We start with a small helical protein, 78 residues long, designed to bind a DUF167 domain-containing protein from Sphingosinicellaceae. Nothing here was measured at the bench: the structures and the binding effects alike are computational predictions.

Target sequence: MTEAAIRVEGGDLLLSVTARPGARADRIRGVKGGLLQVDVAAAAEDGKATERLLAFLAAELGVARRDVELVSGEFARFKRVRVRGLSEVPEGLLAHQIQNR

Starting binder: SIEEALDRFYFNQDERSYRAAIREVRAFRGRRARGPRRRLIILIRRYYRLIQEGASDEELRRVERQIYRAYRRLERAQ

Structure prediction before any mutation:
Amino acid sequence: MTEAAIRVEGGDLLLSVTARPGARADRIRGVKGGLLQVDVAAAAEDGKATERLLAFLAAELGVARRDVELVSGEFARFKRVRVRGLSEVPEGLLAHQIQNR
Amino acid sequence: SIEEALDRFYFNQDERSYRAAIREVRAFRGRRARGPRRRLIILIRRYYRLIQEGASDEELRRVERQIYRAYRRLERAQ
């Protein structure tokens, strides 16, 4: 049962994400298995990859860092992220969502 | 494994993943695991209860951190 990796709920955007730490650069790789695949140029330890992930997503989506919050999975592979005040899927992310179809 | 079950539980937040996490923790054996195992189970149940009560994301993350620490303690008791 695969939910969409990118969903709009109550004026917020909800992302289901898996982060790949230790990458050369921060990058959205696409959507696979209902998860937005994100490379993160940070080590996996002590939540460093998580903070970098949230900052990267904020920049990619054109929102303030404070509007991007981790819902769950601080120390886990699978993370849920809320982007406040973004009620439509941005075109850049929409392309990845369509690709998963 | 306990780690994989917790990953699924934080993500899915449903009864199935909750029960799977509890099962994995209960199956863990170690010389000094009784106390740490009990603590971890209590925290997992608390997390699930908070989900059912509609707790804030911040409150859930706070308990997630407690679960992570309890899991690390159990792991060391092996």
């Amino acid at each position: 049962m695969t939910e969409a990796a990118i969903r709009v709920e109550g004026g917020d955007l909800l992302l289901s994400v898996t982060a790949r730490p230790g990458a050369r650069a921060d990058r959205i790789r696409g959507v696979k298995g209902g998860l937005l695949q994100v490379d993160v140029a940070a080590a996996a330890e002590d939540g460093k990859a998580t903070e970098r992930l949230l900052a990267f997503l904020a920049a990619e989506l054109g929102v303030a860092r404070r509007d991007v919050e981790l819902v769950s999975g601080e120390f886990a592979r699978f993370k849920r992220v809320r982007v406040r005040g973004l009620s439509e899927v941005p075109e850049g992310l929409l392309a990845h969502q369509i690709q998963n179809r | 494994s306990i780690e994989e079950a917790l990953d699924r539980f934080y993500f899915n937040q449903d009864e199935r993943s909750y029960r799977a996490a509890i099962r994995e923790v209960r199956a863990f054996r170690g010389r000094r695991a009784r106390g740490p195992r009990r603590r971890l189970i209590i925290l997992i149940r608390r997390y699930y209860r908070l989900i059912q009560e509609g707790a804030s994301d911040e409150e859930l993350r706070r308990v997630e951190r407690q679960i992570y620490r309890a899991y690390r303690r159990l792991e060391r008791a092996q």

How does the starting design sit? Two of its helices do the work. They lie against a stretch of the target running from E69 to R80, with S16 and L35 close by. From helix 1, the binder's F11 rests among the target's S16, L35, F78, K79 and R80, and its backbone hydrogen-bonds to R80. Nearby, Y10 makes a backbone hydrogen bond to S72, and D7 touches A76.

From helix 4, the side chains of R61 and E64 hydrogen-bond to the target's backbone, R61 at L70 and E64 at G73 and E74. R65 forms a salt bridge with E74 and also touches F75, which Y68 covers too. D57 is a mixed case: it contacts V71 and pairs with R82, yet its negative charge lies close to that of E69. Each change below is made to the best design so far, the current lead.

## Y68->H

Does Y68->H confer improved recognition of the target? No; recognition is predicted to be about the same, so the current lead keeps its tyrosine. Position 68 is on helix 4, where Y68 lies against the target's F75. In the variant, H68 lies against F75 as well. Both side chains are aromatic, which probably explains why one can stand in for the other.

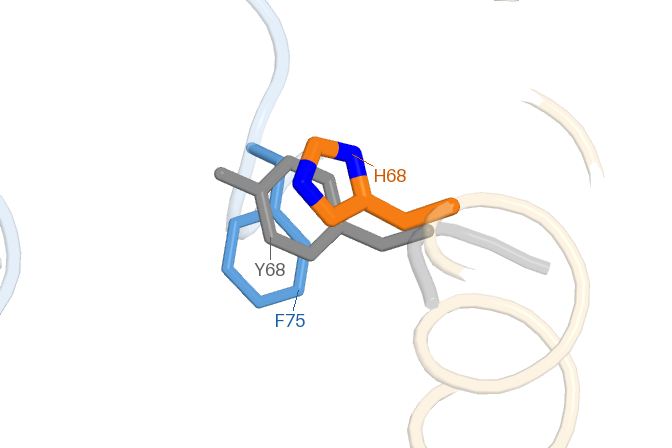
Close-up of Y68->H beside the target's F75, with the old side chain in gray, the new one in orange and the target in blue. Here and below, any dashes link polar atoms that lie close in one sampled model; the description keeps to bonds found in a majority of the models.

## R8->L

What is the impact of R8->L on the binding strength of this binder? Predicted binding strength increases, by a plain margin, and the variant becomes the current lead. R8, on helix 1, has no lasting contact with the target. L8 does: it settles against F78. A greasy side chain meeting an aromatic one is a comfortable match, and that is the likely source of the gain.

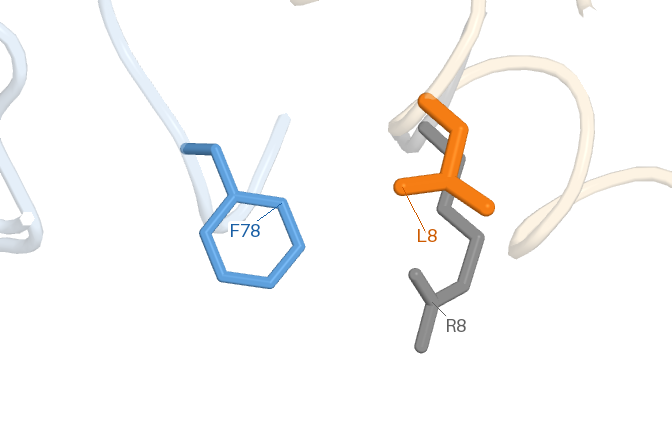
Close-up of R8->L and the target's F78.

## E4->D/E64->Y

Is the effect of E4->D/E64->Y on affinity positive, negative, or null? Negative, and the predicted loss is large; the current lead stands. E4, on helix 1, touches nothing steadily. E64, on helix 4, has more to lose: its side chain hydrogen-bonds to the target's backbone at G73 and E74. Tyrosine is bulkier and carries no charge, so it may be a poor replacement there. But the variant has no reliable predicted placement on the target, and the two mutations arrive together, so neither can be blamed outright.

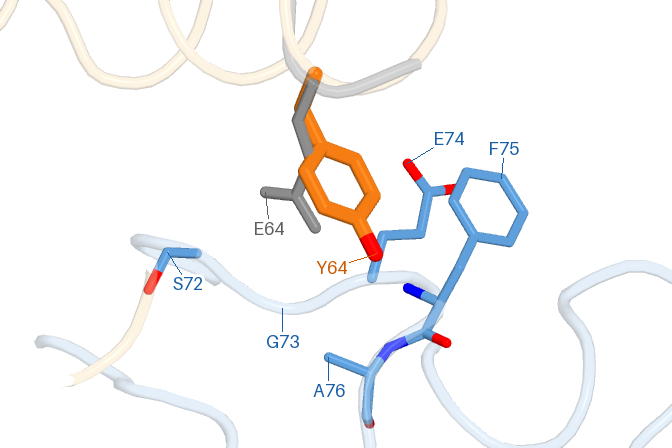
Close-up of E64->Y, laid onto the earlier design's pose, near the target's S72, G73, E74, F75 and A76.

## F11->Y/E64->D

Please excuse the basic question, but what does F11->Y/E64->D do to affinity for the target? It reduces it, by a large predicted margin, and the current lead is unchanged. F11 is the residue nestled among S16, L35, F78, K79 and R80. Tyrosine adds a polar hydroxyl to that ring, while aspartate keeps E64's charge on a shorter side chain. Either could disturb the fit, but the model finds no dependable pose to examine, and the pair can't be separated.

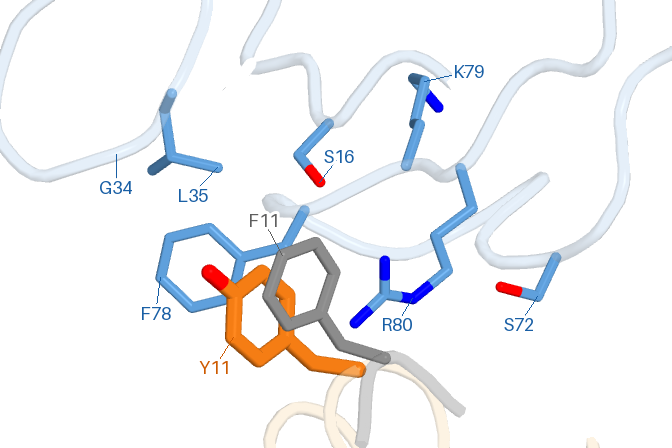
Close-up of F11->Y, laid onto the earlier design's pose, near the target's S16, L35, F78, K79 and R80.

## Y10->F

Hey, Y10->F: good idea or bad idea for binding? Bad idea; predicted binding drops a long way, and Y10 stays in the current lead. This mutation removes a single hydroxyl group. In the current lead, Y10 touches A76 and hydrogen-bonds to S72 through its backbone, and neither contact obviously needs that hydroxyl. With F10, the prediction no longer settles on a binding pose. The listed contacts don't explain why so small a change costs so much.

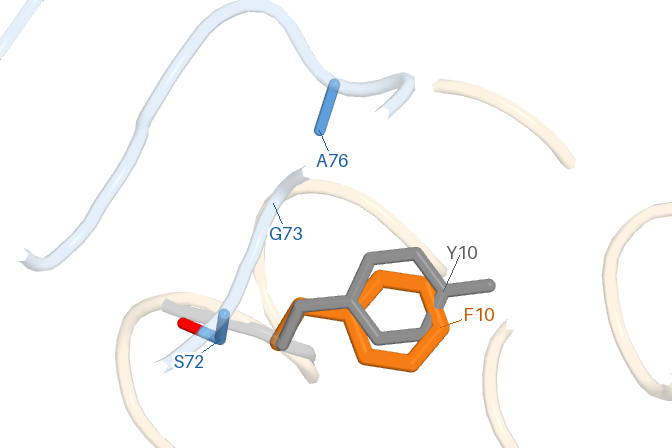
Close-up of Y10->F, laid onto the earlier design's pose, near the target's S72, G73 and A76.

## E4->D/D57->N

Does E4->D/D57->N confer improved recognition of the target? Yes, recognition is predicted to improve, and by a large margin; both mutations go forward in the new current lead. On helix 1, E4 has no steady partner, whereas D4 forms a salt bridge with the target's R77. On helix 4, D57 sits near E69, negative beside negative. N57 keeps the contact with V71 without the charge. Easing that repulsion and gaining a salt bridge are both plausible reasons, but the variant can't say how much each contributes.

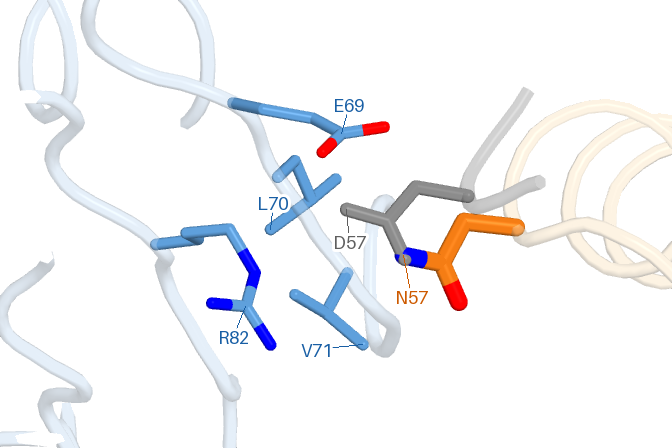
Close-up of D57->N near the target's E69, L70, V71 and R82.

## F11->L

What is the impact of F11->L on binding strength? Predicted binding strength decreases sharply, and the current lead holds its place. This time there is a pose to inspect. L11 still reaches S16, L35 and F78, but its contacts with K79 and R80 are gone, along with the backbone hydrogen bond to R80. D7 gains a contact with R77, evidently not enough to compensate. Leucine is greasy but has no aromatic ring, so it seems that being greasy isn't sufficient here.

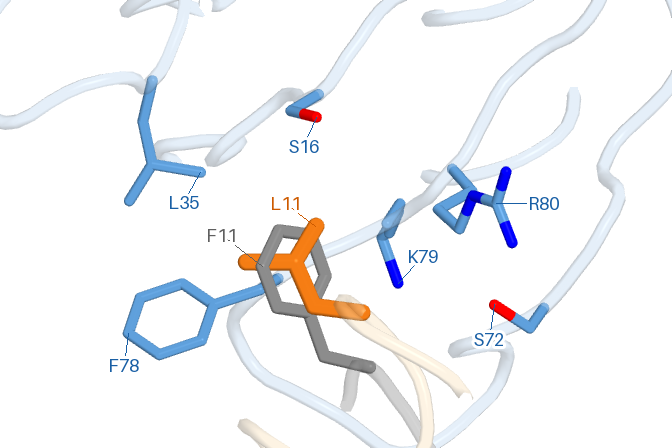
Close-up of F11->L near the target's S16, L35, F78, K79 and R80.

## D7->Y

Is the effect of D7->Y on affinity positive, negative, or null? Negative, with a large predicted loss, so D7 remains in the current lead. D7, on helix 1, touches A76 and engages R77 twice, through a salt bridge and through a hydrogen bond to its backbone. Y7 contacts A76 and F78 but loses both links to R77. Elsewhere, N57 picks up a hydrogen bond to E69. The likely reason for the loss is charge: tyrosine can't offer R77 the negative partner that aspartate does.

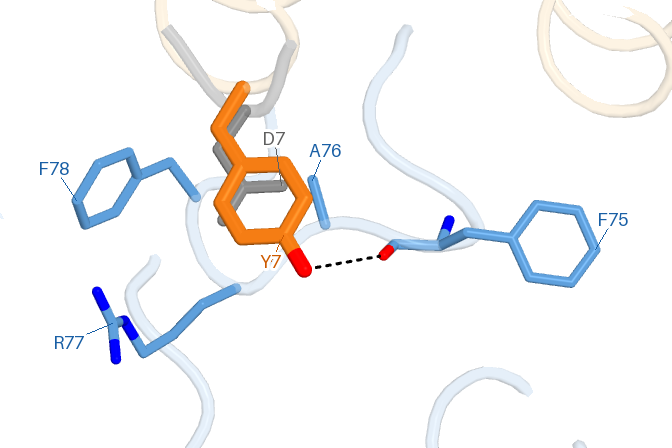
Close-up of D7->Y near the target's F75, A76, R77 and F78.

## F11->T/Y68->F

Please excuse another basic question, but what does F11->T/Y68->F do to affinity? It is expected to reduce it greatly, and the current lead is kept. Threonine is small and partly polar, a weak substitute for a phenylalanine surrounded by five target residues. Phenylalanine at 68 at least preserves an aromatic ring for F75. That makes F11->T the likelier culprit, though this is only an inference: the two mutations come together, and no trustworthy pose emerges.

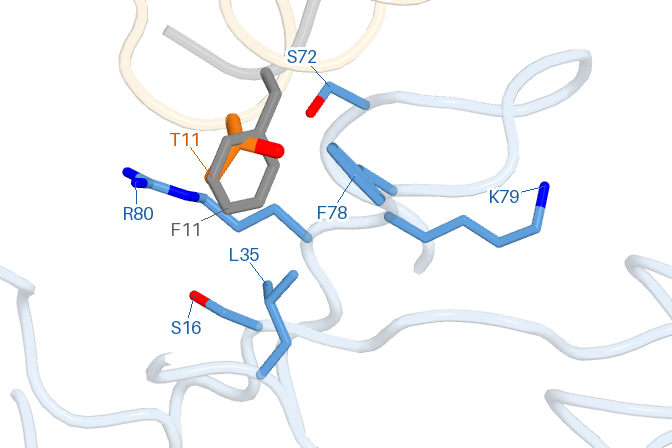
Close-up of F11->T near the target's S16, L35, S72, F78, K79 and R80.

## D7->H/F11->E

Hey, D7->H/F11->E: good idea or bad idea for binding? Bad idea; predicted binding falls steeply, and the current lead carries on. D7 gives up the negative charge that faces R77, while F11 gives up its ring for a charged side chain beside L35 and F78. Both swaps look unfavorable on chemistry alone. Which one matters more? We can't tell, because they are tried together and the model doesn't place the variant with any confidence.

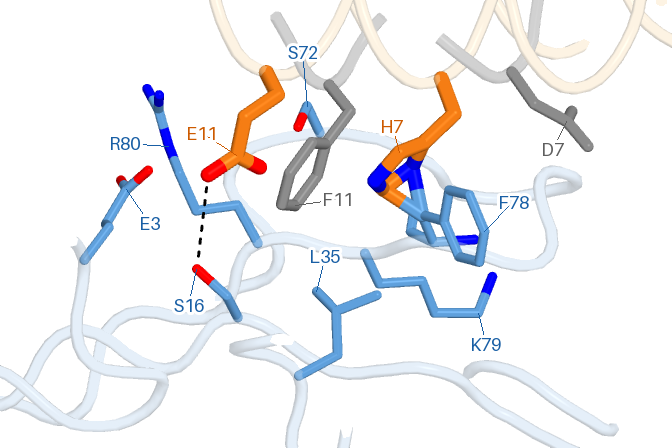
Close-up of D7->H and F11->E, with the target's S16, L35, F78, K79 and R80 among the residues drawn.

## F11->P

Does F11->P confer improved recognition of the target? No, recognition is predicted to worsen, and severely; F11 stays in the current lead. Here the mutation stands alone, so the loss belongs to it. Proline removes the aromatic ring, and it is also a poor fit inside a helix, which is where position 11 lies. Either problem could be responsible. The prediction offers no firm pose that would let us choose.

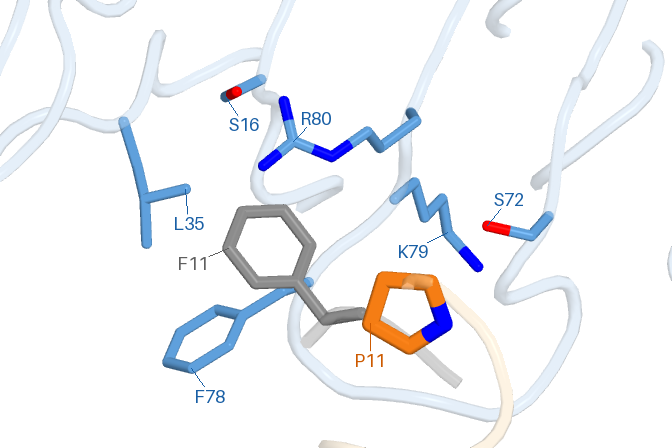
Close-up of F11->P near the target's S16, L35, S72, F78, K79 and R80.

## R61->Y/E64->D

What is the impact of R61->Y/E64->D on binding strength? Predicted binding strength decreases by a large margin, and neither mutation is kept. In the current lead, R61 forms a salt bridge with E69, hydrogen-bonds to the backbone of L70 and rests against L70 as well. Tyrosine has no positive charge with which to answer E69, a probable part of the loss. E64->D comes along too, though, and with no clear pose its share is unknown.

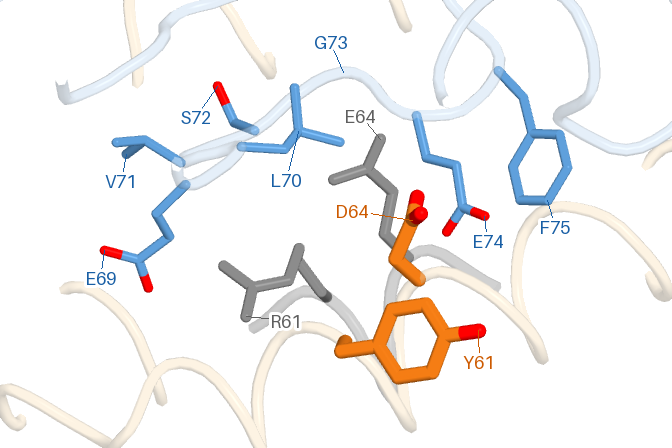
Close-up of R61->Y and E64->D, laid onto the earlier design's pose, near the target's E69, L70, G73 and E74.

## R61->E

Is the effect of R61->E on affinity positive, negative, or null? Negative, and strongly so by prediction; the current lead keeps R61. This variant isolates the position. Where a positive side chain paired with the target's E69, there is now a negative one, so attraction would turn into repulsion. That is the simplest reading of the loss, although the model can't settle the variant on the target.

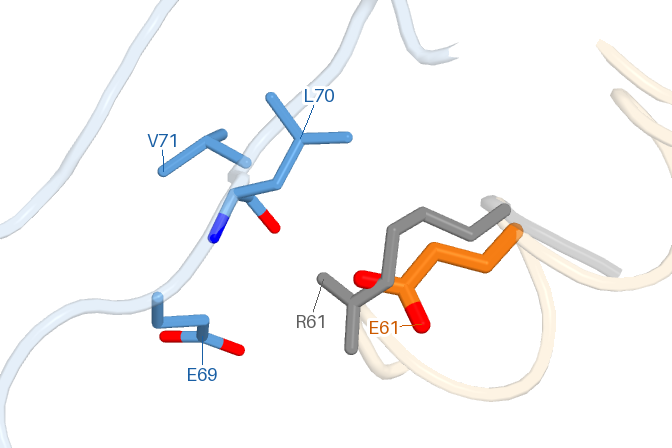
Close-up of R61->E, laid onto the earlier design's pose, near the target's E69, L70 and V71.

## Q13->R

Please excuse the basic question, but what does Q13->R do to affinity for the target? It raises it, by a plain predicted margin, and the variant becomes the current lead. Q13 sits in the loop after helix 1 and only grazes S72. R13 reaches the target's backbone at V71 and hydrogen-bonds to it, which probably accounts for the gain. Meanwhile E64 shifts its contact from G73 to S72.

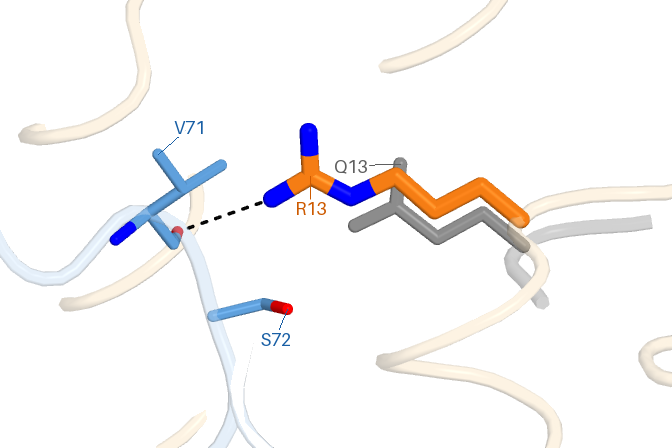
Close-up of Q13->R near the target's V71 and S72.

## D7->N/R13->P

Hey, D7->N/R13->P: good idea or bad idea for binding? Bad idea; predicted binding drops far, and the current lead stays put. N7 still touches A76 but loses F78 and the hydrogen bond to the backbone of R77. P13 touches nothing steadily, so the link to V71 disappears. Y10 also lets go of A76. Asparagine lacks aspartate's charge and proline lacks arginine's reach, but this pair alone doesn't divide the damage.

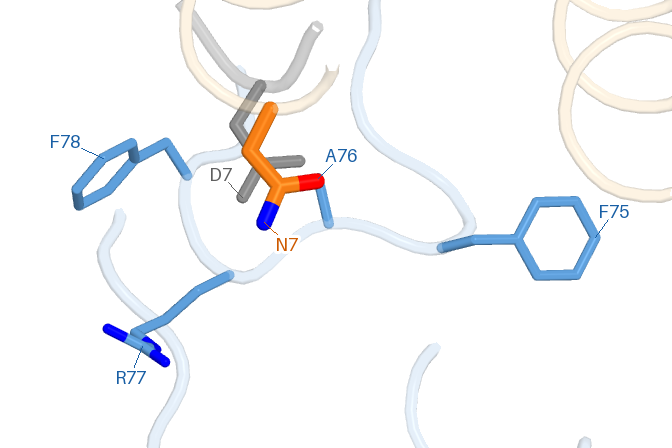
Close-up of D7->N near the target's F75, A76, R77 and F78.

## R13->A

Does R13->A confer improved recognition of the target? No, recognition is predicted to worsen by a large margin, and R13 remains in the current lead. A13 is too small to replace the hydrogen bond to V71's backbone. D7 loses its hydrogen bond to the backbone of R77 too, while N57 gains one to E69 and E64 moves back from S72 to G73. Losing R13's contact is a likely cause, but it doesn't fully explain so large a fall, since Q13 lacked that bond as well.

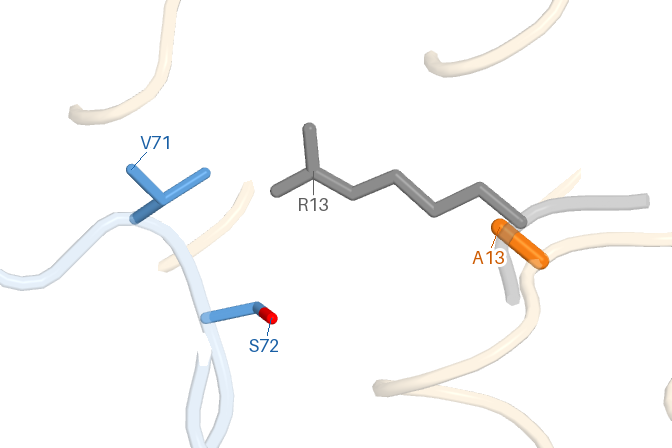
Close-up of R13->A near the target's V71 and S72.

## F11->W

What is the impact of F11->W on binding strength? Predicted binding strength decreases greatly, and the current lead keeps F11. Tryptophan is aromatic, and W11 holds on to S16, L35, F78 and R80, including the backbone hydrogen bond; only K79 is lost. The trouble shows up around it. D7 loses its hydrogen bond to R77's backbone, L8 its contact with F78, and Y10 its backbone bond to S72. A larger side chain may be disturbing its neighbors.

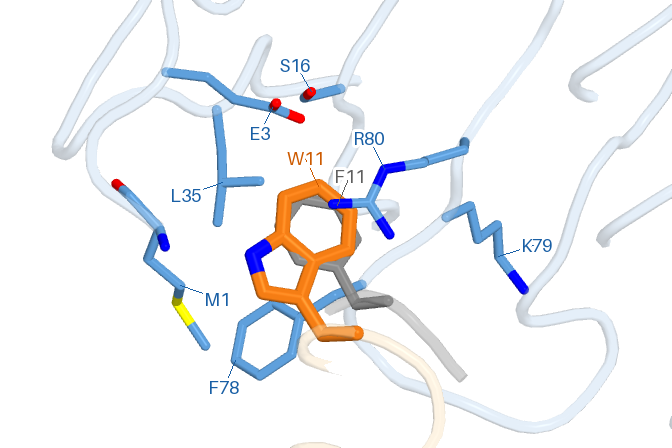
Close-up of F11->W, with the target's S16, L35, F78, K79 and R80 among the residues drawn.

## What this target wants from a binder

The best design overall is the one that took on Q13->R, and it also carries R8->L, E4->D and D57->N. It is predicted to bind far better than the starting design.

Final binder: SIEDALDLFYFNRDERSYRAAIREVRAFRGRRARGPRRRLIILIRRYYRLIQEGASNEELRRVERQIYRAYRRLERAQ

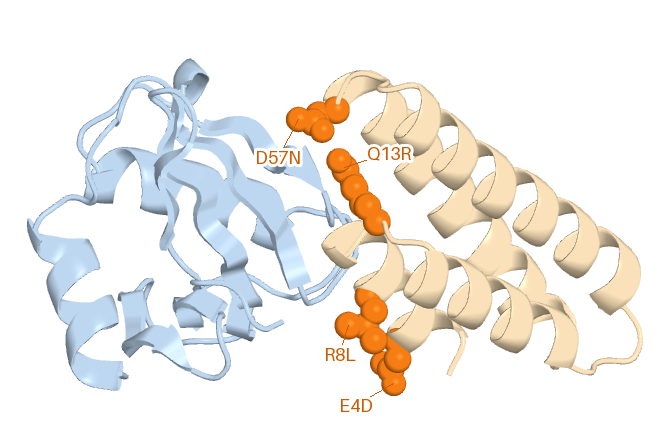
The whole final complex, with the target in pale blue, the binder in pale orange, and the side chains that differ from the start shown as orange spheres.

What do the predictions favor? First, a phenylalanine at binder position 11, among the target's S16, L35, F78, K79 and R80. Leucine, proline and tryptophan each fail there alone; tyrosine, threonine and glutamate fail in company. Beside it, a greasy side chain at position 8 suits F78, and tyrosine at 10 is worth keeping, even though its contacts don't show why.

Second, charges that match. Arginine at 61 answers the target's E69, and reversing its charge is predicted to be costly. Aspartate at 7 suits R77: tyrosine fails there alone, histidine and asparagine only alongside other mutations. At 57, neutral asparagine looks better than aspartate near E69, though it was tested only together with E4->D. The salt bridge that D4 first made is absent from the final interface, so its value is less certain.

Third, side chains that reach the target's exposed backbone. Arginine at 13 does so at V71, and both glutamine and alanine are predicted to be weaker. Glutamate at 64 does so at G73 and E74, but its replacements were never tried alone. R65, which pairs with E74, was never changed at all. Position 68 is more forgiving, since histidine does about as well as tyrosine against F75.

What is best avoided, then, is any replacement for F11 tried here, negative charge facing E69, and the loss of the side chains that hold R77 and the backbone at V71.